The target is a DUF695 domain-containing protein from Flavobacteriales.

Target sequence: MGLLSFFKSNKEDLDWDTIRSTEGVYPPNSITILMTETETGKPATGWLDLAYKDYPYKKYCPYNLQFSVEIDDSGSEELDMGTIEDYFKDLLKKECVVHVVARVATDFGMIMDMYIDNPEFAQATLMDLNEKEDKWIEFGCGFKYDPKWKEYRRIASLVG

Starting nanobody, numbered sequentially along the chain: QVQLQESGGGLVQAGGSLRLSCAASGRTRSIKVMGWFRQAPGKEREFVAAINLNGGSTKYVDSVKGRFTISRDNSKNTVYLEMNSLKPEDTAVYYCGAGFFWSSLYLGEYSVFYWGQGTQVTVSS

The predicted pose of the binder on its target:
Amino acid sequence: MGLLSFFKSNKEDLDWDTIRSTEGVYPPNSITILMTETETGKPATGWLDLAYKDYPYKKYCPYNLQFSVEIDDSGSEELDMGTIEDYFKDLLKKECVVHVVARVATDFGMIMDMYIDNPEFAQATLMDLNEKEDKWIEFGCGFKYDPKWKEYRRIASLVG
Amino acid sequence: QVQLQESGGGLVQAGGSLRLSCAASGRTRSIKVMGWFRQAPGKEREFVAAINLNGGSTKYVDSVKGRFTISRDNSKNTVYLEMNSLKPEDTAVYYCGAGFFWSSLYLGEYSVFYWGQGTQVTVSS
């Protein structure tokens, strides 16, 4: 790797390692309780990561991606919410910046909000996943262009 | 896999009406929303209307509000777009789309996971 190659990468593509990281920017593990409702008005409880309140690179992760995941409570396997969150994070991190900002438990399973930079990769990946054996996980997802993170602020306004 | 089949397009005079249909087949269990986008020549595809398959909530682009009505028949896995008071600017290829998530805030193209082949609507003056 040459010196010129380094400069082109750092100057043209921004410091993506820093954009992916939350280290040193704000308090880690700044989780707060979230008391909210699903779109149908049913109660949902979970968490919001307040570490992102003053995250300076929001505009570089401008797509809000919300998951709705069904979880069968009768299962005793590794199908808890944390395992499901890690699965989707690891899948998308292959080509996306991924910042999970909130997750709530619902009567049907969970809802999870993240911000990403690469919606084309995320959509293709999630489409491929949906076309595999879907009994492992039933999910829905939607994308919203949200460069100012208005959805994060709306969720933050619900912190009780 | 999910397949979407549109029908009902055609040529109509301004002020006229058309009804588009979109039938979904295959593994439709995951489909939570269906809707319509359109693309005029030389323009980007734009959202027209969508319907929540689990409650019937709808959303329309402002330019068609009051003229177009989206509806569903869940027993046939089919959605319809009733287009009334058609204008020449409604001329486009109309695409049926389906996704896994209903929200009036998440109706952009990246939320559409399955597309139909499109059906031409031409409104003559």
């Amino acid at each position: 790797m040459g010196l010129l190659s380094f400069f082109k990468s750092n100057k043209e593509d921004l410091d993506w390692d820093t954009i992916r990281s939350t280290e040193g920017v704000y308090p880690p593990n700044s989780i707060t309780i979230l008391m909210t409702e699903t779109e149908t008005g049913k109660p949902a409880t979970g968490w919001l990561d307040l570490a992102y309140k003053d995250y300076p690179y929001k505009k570089y992760c401008p797509y809000n991606l919300q998951f709705s995941v069904e979880i069968d409570d009768s299962g005793s396997e590794e199908l808890d919410m944390g395992t499901i969150e890690d699965y989707f994070k690891d899948l998308l991190k292959k080509e996306c910046v991924v910042h999970v900002v909130a997750r709530v438990a619902t009567d049907f399973g969970m809802i999870m909000d993240m911000y990403i930079d690469n919606p084309e990769f995320a959509q293709a990946t999630l489409m491929d996943l949906n076309e595999k054996e879907d009994k492992w996980i039933e999910f829905g997802c939607g994308f919203k262009y949200d460069p100012k993170w208005k959805e994060y602020r709306r969720i933050a306004s619900l912190v009780g | 896999q999910v397949q979407l089949q549109e029908s009902g397009g055609g040529l109509v005079q301004a002020g006229g009406s058309l009804r588009l249909s979109c039938a979904a087949s295959g593994r439709t269990r995951s489909i939570k929303v269906m809707g319509w986008f359109r693309q005029a020549p030389g323009k980007e595809r734009e959202f027209v209307a969508a319907i929540n398959l689990n409650g019937g909530s709808t959303k329309y682009v402002d330019s068609v509000k009051g003229r177009f009505t989206i509806s569903r028949d869940n027993s046939k896995n089919t959605v319809y777009l009733e287009m009334n008071s058609l204008k020449p600017e409604d001329t486009a290829v109309y695409y049926c789309g389906a996704g896994f998530f209903w929200s009036s805030l998440y109706l952009g193209e990246y939320s559409v996971f399955y597309w139909g082949q499109g059906t031409q609507v031409t409104v003559s003056s």

All structures and binding changes described here are computational predictions, not experimental observations.

## Mutant 1: F101Y and E109G

With F101Y and E109G in CDR3, the nanobody ranks far lower than the starting design, which remains the baseline. The original F101 lies against the target's strands at Q66, S68 and G140 through G142, while E109 only grazes target Q123. The mutant has no reliable docked structure, so either the added hydroxyl or the flexible glycine could be responsible.

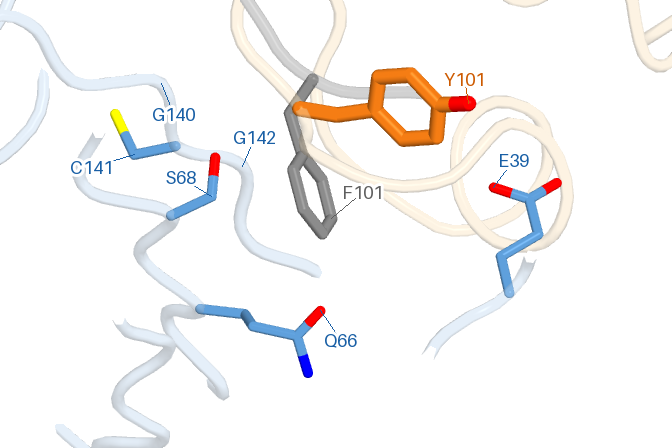
F101Y near target Q66, S68 and G140 through G142, with the old side chain gray, the new one orange and target residues blue. Throughout, dashed lines are the polar contacts of just the one model drawn; the text goes by what most predictions agree on, which may be fewer bonds.

## Mutant 2: F101N and Y110F

Combining F101N with Y110F has a strongly negative predicted effect, and neither is kept. In the baseline, CDR3's Y110 rests against target Y63, P119, E120 and F143 and hydrogen bonds to E120. Phenylalanine lacks its hydroxyl, while asparagine at 101 gives up a broad hydrophobic face. Either could matter, but the model cannot place this mutant with confidence.

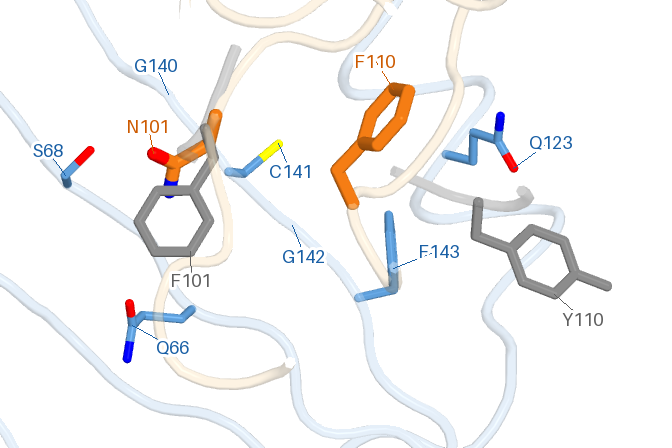
F101N and Y110F with target Q66, S68, Q123 and G140 through F143.

## Mutant 3: F101Y and G108D

Predicted affinity rises sharply with F101Y and G108D, making this the new baseline. Y101 keeps most of the old ring's packing and adds a hydrogen bond to target Q66. D108 settles against target F143, where glycine had no steady contact. Nearby, binder Y106 gains a hydrogen bond to target D113, although binder F113 loses touch with F143.

The credit cannot be divided between the mutations. Tyrosine can evidently fit at 101, though, so mutant 1 probably suffered from E109G or from lacking D108.

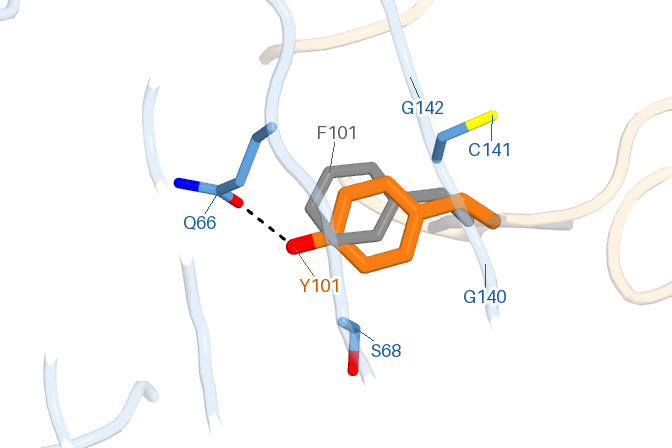
F101Y beside target Q66, S68 and G140 through G142.

## Mutant 4: V112R

V112R, also in CDR3, ranks far lower and is dropped. V112 hydrogen bonds to target Q123 through its backbone, which arginine could in principle do too, yet no dependable complex emerges. The contacts do not explain this. Perhaps a long, charged side chain unsettles the loop.

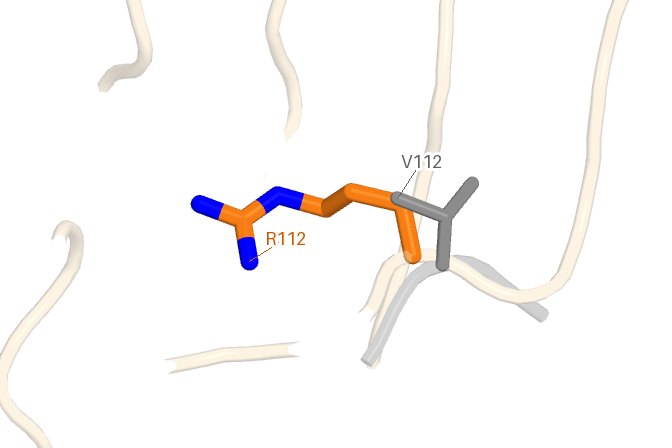
V112R, with the mutant laid onto the baseline's pose and no target residue close enough to draw.

## Mutant 5: R27G and F113Y

Pairing R27G in CDR1 with F113Y in CDR3 makes predicted affinity fall steeply, so the baseline stands. R27 hydrogen bonds to the backbone of target E131, a link that glycine loses. Y113 still lies against the target helix at Q123, L126 and M127, but no longer meets C141. Either the lost CDR1 anchor or the extra hydroxyl could account for the drop.

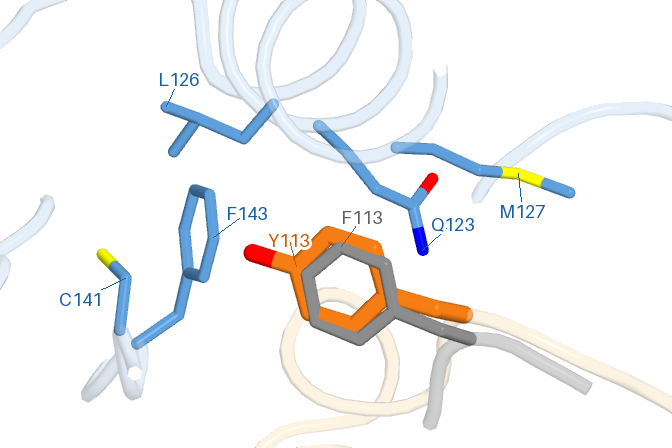
F113Y with target Q123, L126, M127, C141 and F143.

## Mutant 6: L105D

The predicted effect of L105D is positive, and it joins the baseline. Both leucine and aspartate at this CDR3 position only brush target K144, and binder F113 loses its packing on target C141, so no new contact explains the gain. A negative charge may simply suit the lysine's surroundings better than an exposed hydrophobic group does.

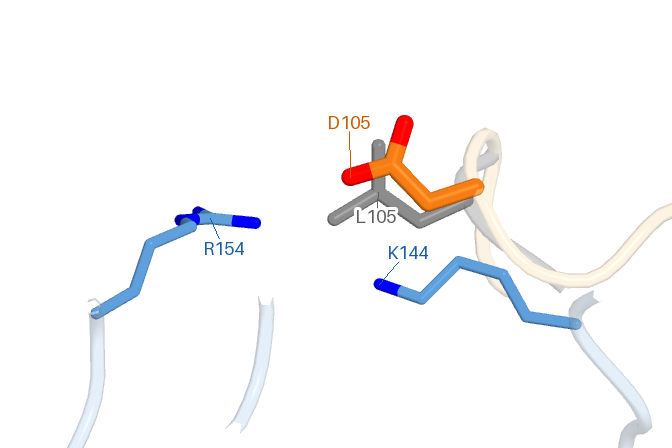
L105D near target K144 and R154.

## Mutant 7: Y101R and Y106D

The mutant carrying Y101R and Y106D ranks far lower and is discarded. R101 still hydrogen bonds to target Q66, but loses the packing on S68, G140 and G142. Y106 had covered target N64, Q66 and G142 through K144, hydrogen bonding to N64 and Q66, whereas D106 makes no lasting contact.

Binder D105 gains a salt bridge to target K144, and D108 a hydrogen bond to the backbone of target Y145. These polar gains apparently cannot replace the rings lying across the strands.

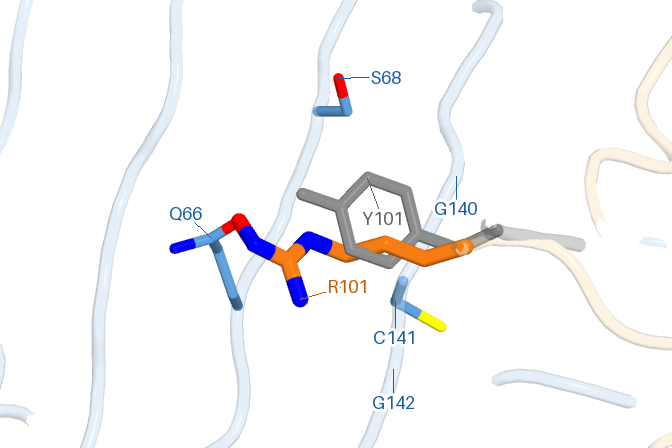
Y101R with target Q66, S68 and G140 through G142.

## Mutant 8: Y101H and F113L

Predicted affinity falls a long way with Y101H and F113L, and the baseline is unchanged. H101 loses the hydrogen bond to target Q66 and retains only the packing on G142. L113 touches only target M127, where phenylalanine also reached Q123, L126 and F143. The smaller side chains seem to leave both the strands and the helix less well covered, though their separate costs are unknown.

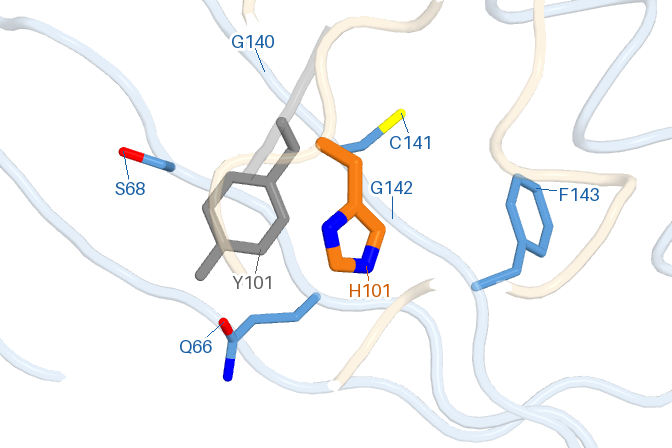
Y101H with target Q66, S68 and G140 through F143.

## Mutant 9: Y110D

On its own, Y110D has a strongly negative predicted effect and is not kept. Y110 spans target Y63 and F143 on the strands and P119, E120 and Q123 on the helix. With aspartate, the docking becomes too uncertain to read. Removing the ring probably empties this partly hydrophobic site, and a negative charge near E120 may add to the cost.

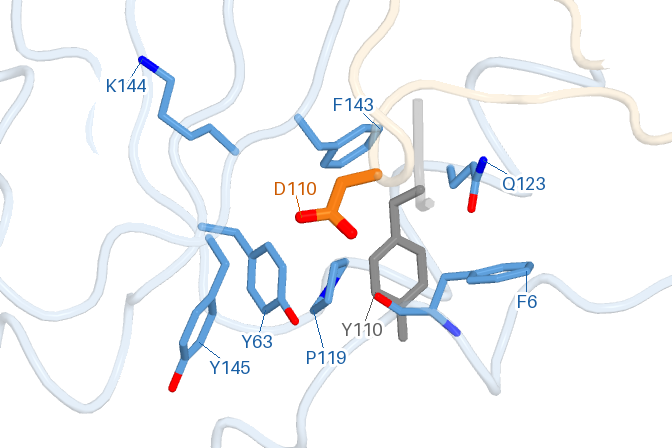
Y110D with nearby target residues, including Y63, P119, Q123 and F143.

## Mutant 10: Y110T

Y110T ranks far below the baseline and is set aside. Threonine keeps only the packing on target F143, losing the tyrosine's other contacts and its backbone hydrogen bond to Q123. Binder D108 also comes away from F143. Since threonine is neutral, charge alone is unlikely to explain mutant 9. The site seems to need a large ring that reaches both helix and strands.

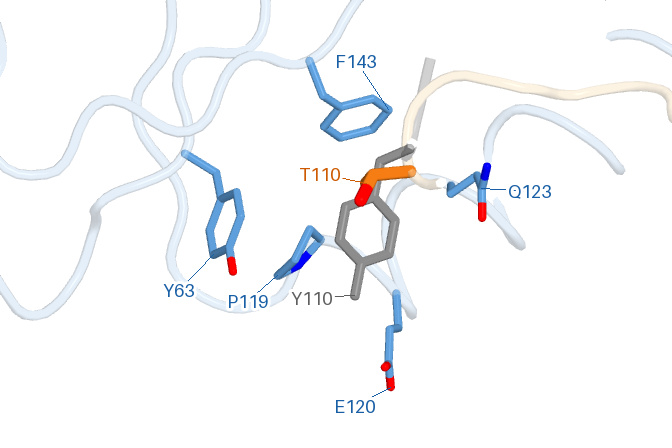
Y110T with target Y63, P119, E120, Q123 and F143.

## Mutant 11: R29W and S111M

With R29W in CDR1 and S111M in CDR3, predicted affinity falls heavily, and neither is carried forward. R29 has no stable target contact in this baseline, while S111 hydrogen bonds to the backbone of target F143. Methionine is bulkier and has no hydroxyl, making S111M the likelier cause. Without a trustworthy model of the complex, however, the tryptophan cannot be cleared.

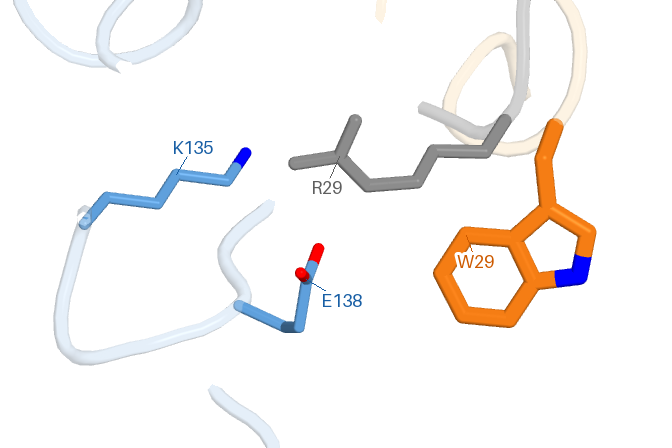
R29W near target K135 and E138, with the mutant laid onto the baseline's pose.

## Mutant 12: Y101F and Y106F

Y101F together with Y106F ranks far lower, so both tyrosines stay. The phenylalanines pack on the same target residues as before, but position 101 loses its hydrogen bond to target Q66, and position 106 loses those to N64 and Q66. Because only the hydroxyls are removed, this suggests that at least one of them matters greatly beside these amide side chains.

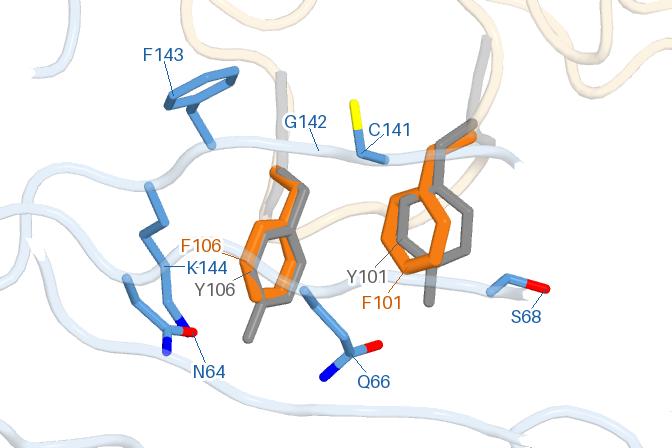
Y101F and Y106F with target N64, Q66, S68 and C141 through K144.

## Mutant 13: F100L and D105W

Predicted affinity is about unchanged by F100L and D105W in CDR3, and the baseline stays. L100 keeps the contact with target N130 and adds F139 and G140, while W105 leans on K144. Binder Y114 gains a hydrogen bond to target N130 but leaves E131, and binder Y106 loses its bond to Q66. Gains and losses may cancel, though position 105 clearly can accommodate something other than an acid.

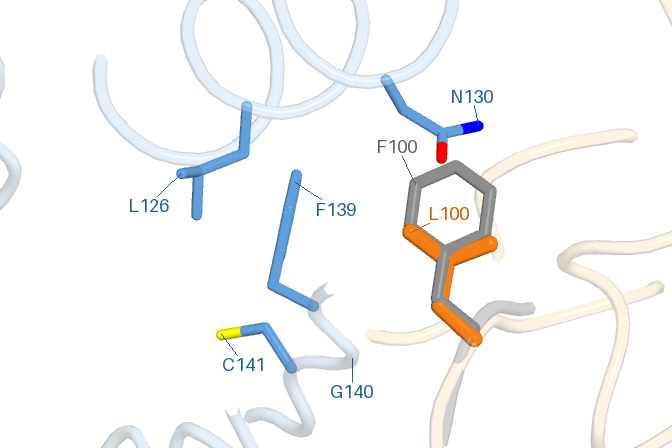
F100L with target L126, N130 and F139 through C141.

## Mutant 14: R29Q and L107Y

The predicted effect of R29Q with L107Y is negative, and both are dropped. Neither arginine nor glutamine at 29 holds onto the target, and both leucine and tyrosine at 107 in CDR3 only skim target F143. Binder D105 even gains a salt bridge to target K144, so the contacts leave the decline unexplained.

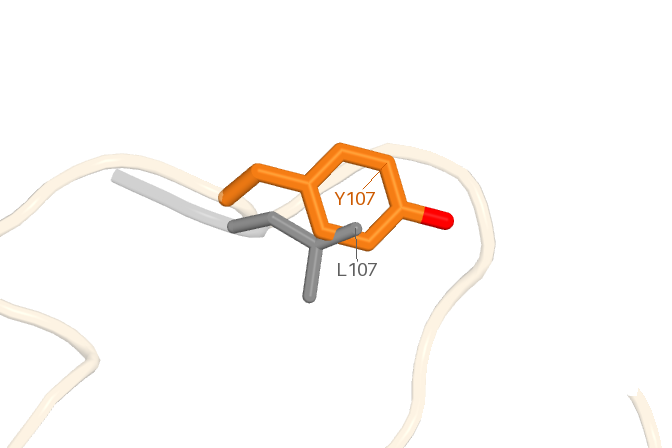
L107Y, with no target residue near enough to draw.

## Mutant 15: S103T

S103T in CDR3 ranks lower, leaving the baseline in place. Serine lightly touches target E39, and threonine just as lightly touches Q66. Elsewhere, binder F113 gains packing on target C141 and binder Y114 loses it on E131. These shifts offer no clear cause, but a branched side chain may suit the loop's shape less well.

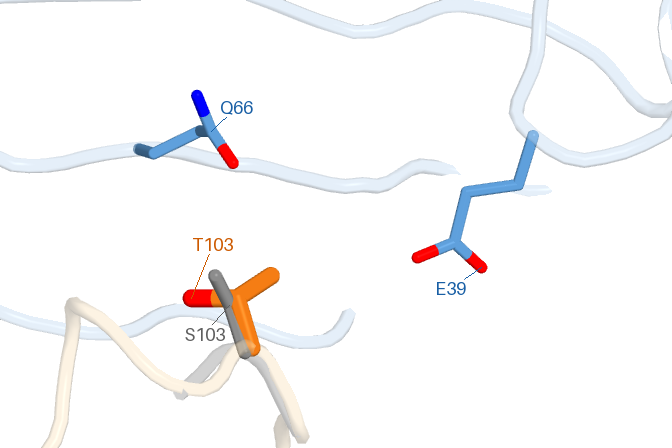
S103T near target E39 and Q66.

## Mutant 16: F100L and V112F

Predicted affinity rises with F100L and V112F, and this mutant becomes the baseline. L100 packs on target F139 as well as N130, and binder Y114 hydrogen bonds to N130. Both features also appear in mutant 13, suggesting that they come with the leucine. F112 keeps the backbone hydrogen bond to target Q123 without adding contacts, so bulk alone is unlikely to explain the V112R result. Neither mutation is tested alone, and the gain belongs to the pair.

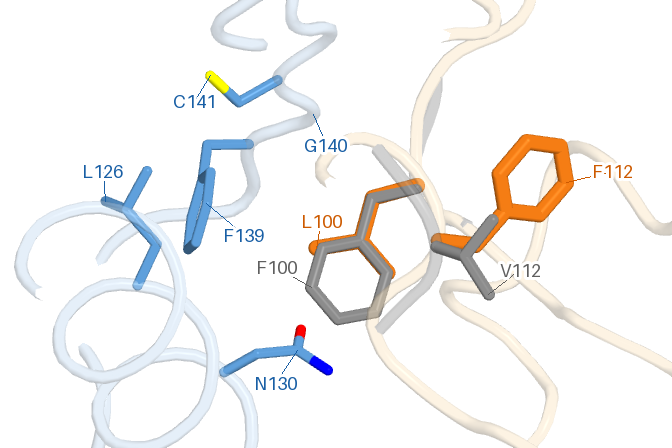
F100L and V112F, with target L126, N130 and F139 through C141 drawn.

## Mutant 17: R27Q and Y101T

With R27Q and Y101T, the design ranks about level with the baseline, which is retained. Q27 loses the hydrogen bond to the backbone of target E131. T101 gives up the bond to target Q66 and most of the tyrosine's packing, but both it and L100 now form backbone-to-backbone hydrogen bonds with target C141. Binder K32 also packs on target G140.

Threonine favors extended strands, and this pairing may offset the losses, which include binder Y106's bonds to target Q66 and K144. A ring at 101 is therefore not the only workable arrangement.

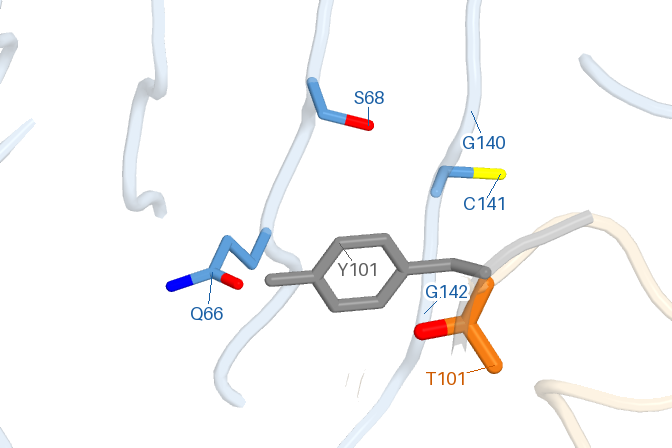
Y101T with target Q66, S68 and G140 through G142.

## Mutant 18: F113Y

F113Y alone has an essentially neutral predicted effect and is not adopted. Tyrosine preserves the packing on target Q123, L126 and M127, trading the contact with F143 for a hydrogen bond to the backbone of C141. This points toward R27G as the problem in mutant 5, although the baseline has since changed and R27Q is tolerated in mutant 17.

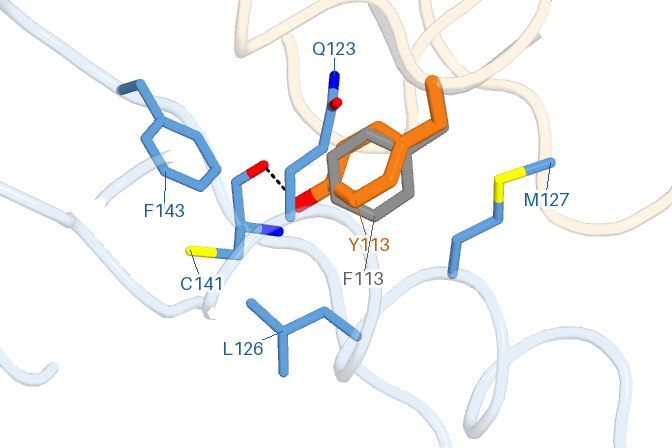
F113Y with target Q123, L126, M127, C141 and F143.

## What the predictions favor

The best design is mutant 16, which carries F100L, F101Y, L105D, G108D and V112F. It ranks far higher than the start, and its interface is predicted with confidence.

Final sequence: QVQLQESGGGLVQAGGSLRLSCAASGRTRSIKVMGWFRQAPGKEREFVAAINLNGGSTKYVDSVKGRFTISRDNSKNTVYLEMNSLKPEDTAVYYCGAGLYWSSDYLDEYSFFYWGQGTQVTVSS

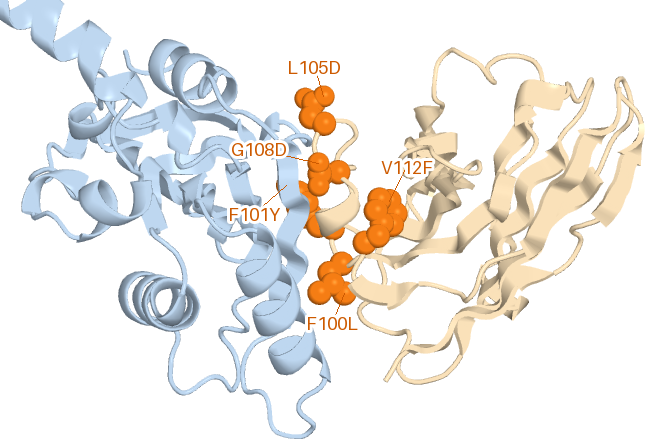
The whole final complex, with the target pale blue, the binder pale orange and side chains that differ from the start as orange spheres.

The predictions favor a CDR3 that covers both the target's strands and the adjoining helix. On the strands, tyrosines at binder positions 101 and 106 combine flat packing with hydrogen bonds around target N64 and Q66, though threonine at 101 can compensate through backbone pairing. Binder position 110 favors tyrosine to bridge strands and helix, and 113 accepts phenylalanine or tyrosine against target Q123, L126 and M127.

Around this core, the favored binder residues are leucine at 100, small serines at 103 and 111, aspartates at 105 and 108, and a hydrophobic residue at 112. Binder S30 and Y114 add hydrogen bonds to target N130, and R27 adds one to the backbone of E131.

The predictions argue against shrinking Y110, placing arginine at 112, removing the hydroxyls at 101 and 106 together, or swapping both of those rings for charged side chains. Glycine at 27 or 109 also deserves caution, although each is tested only alongside another mutation.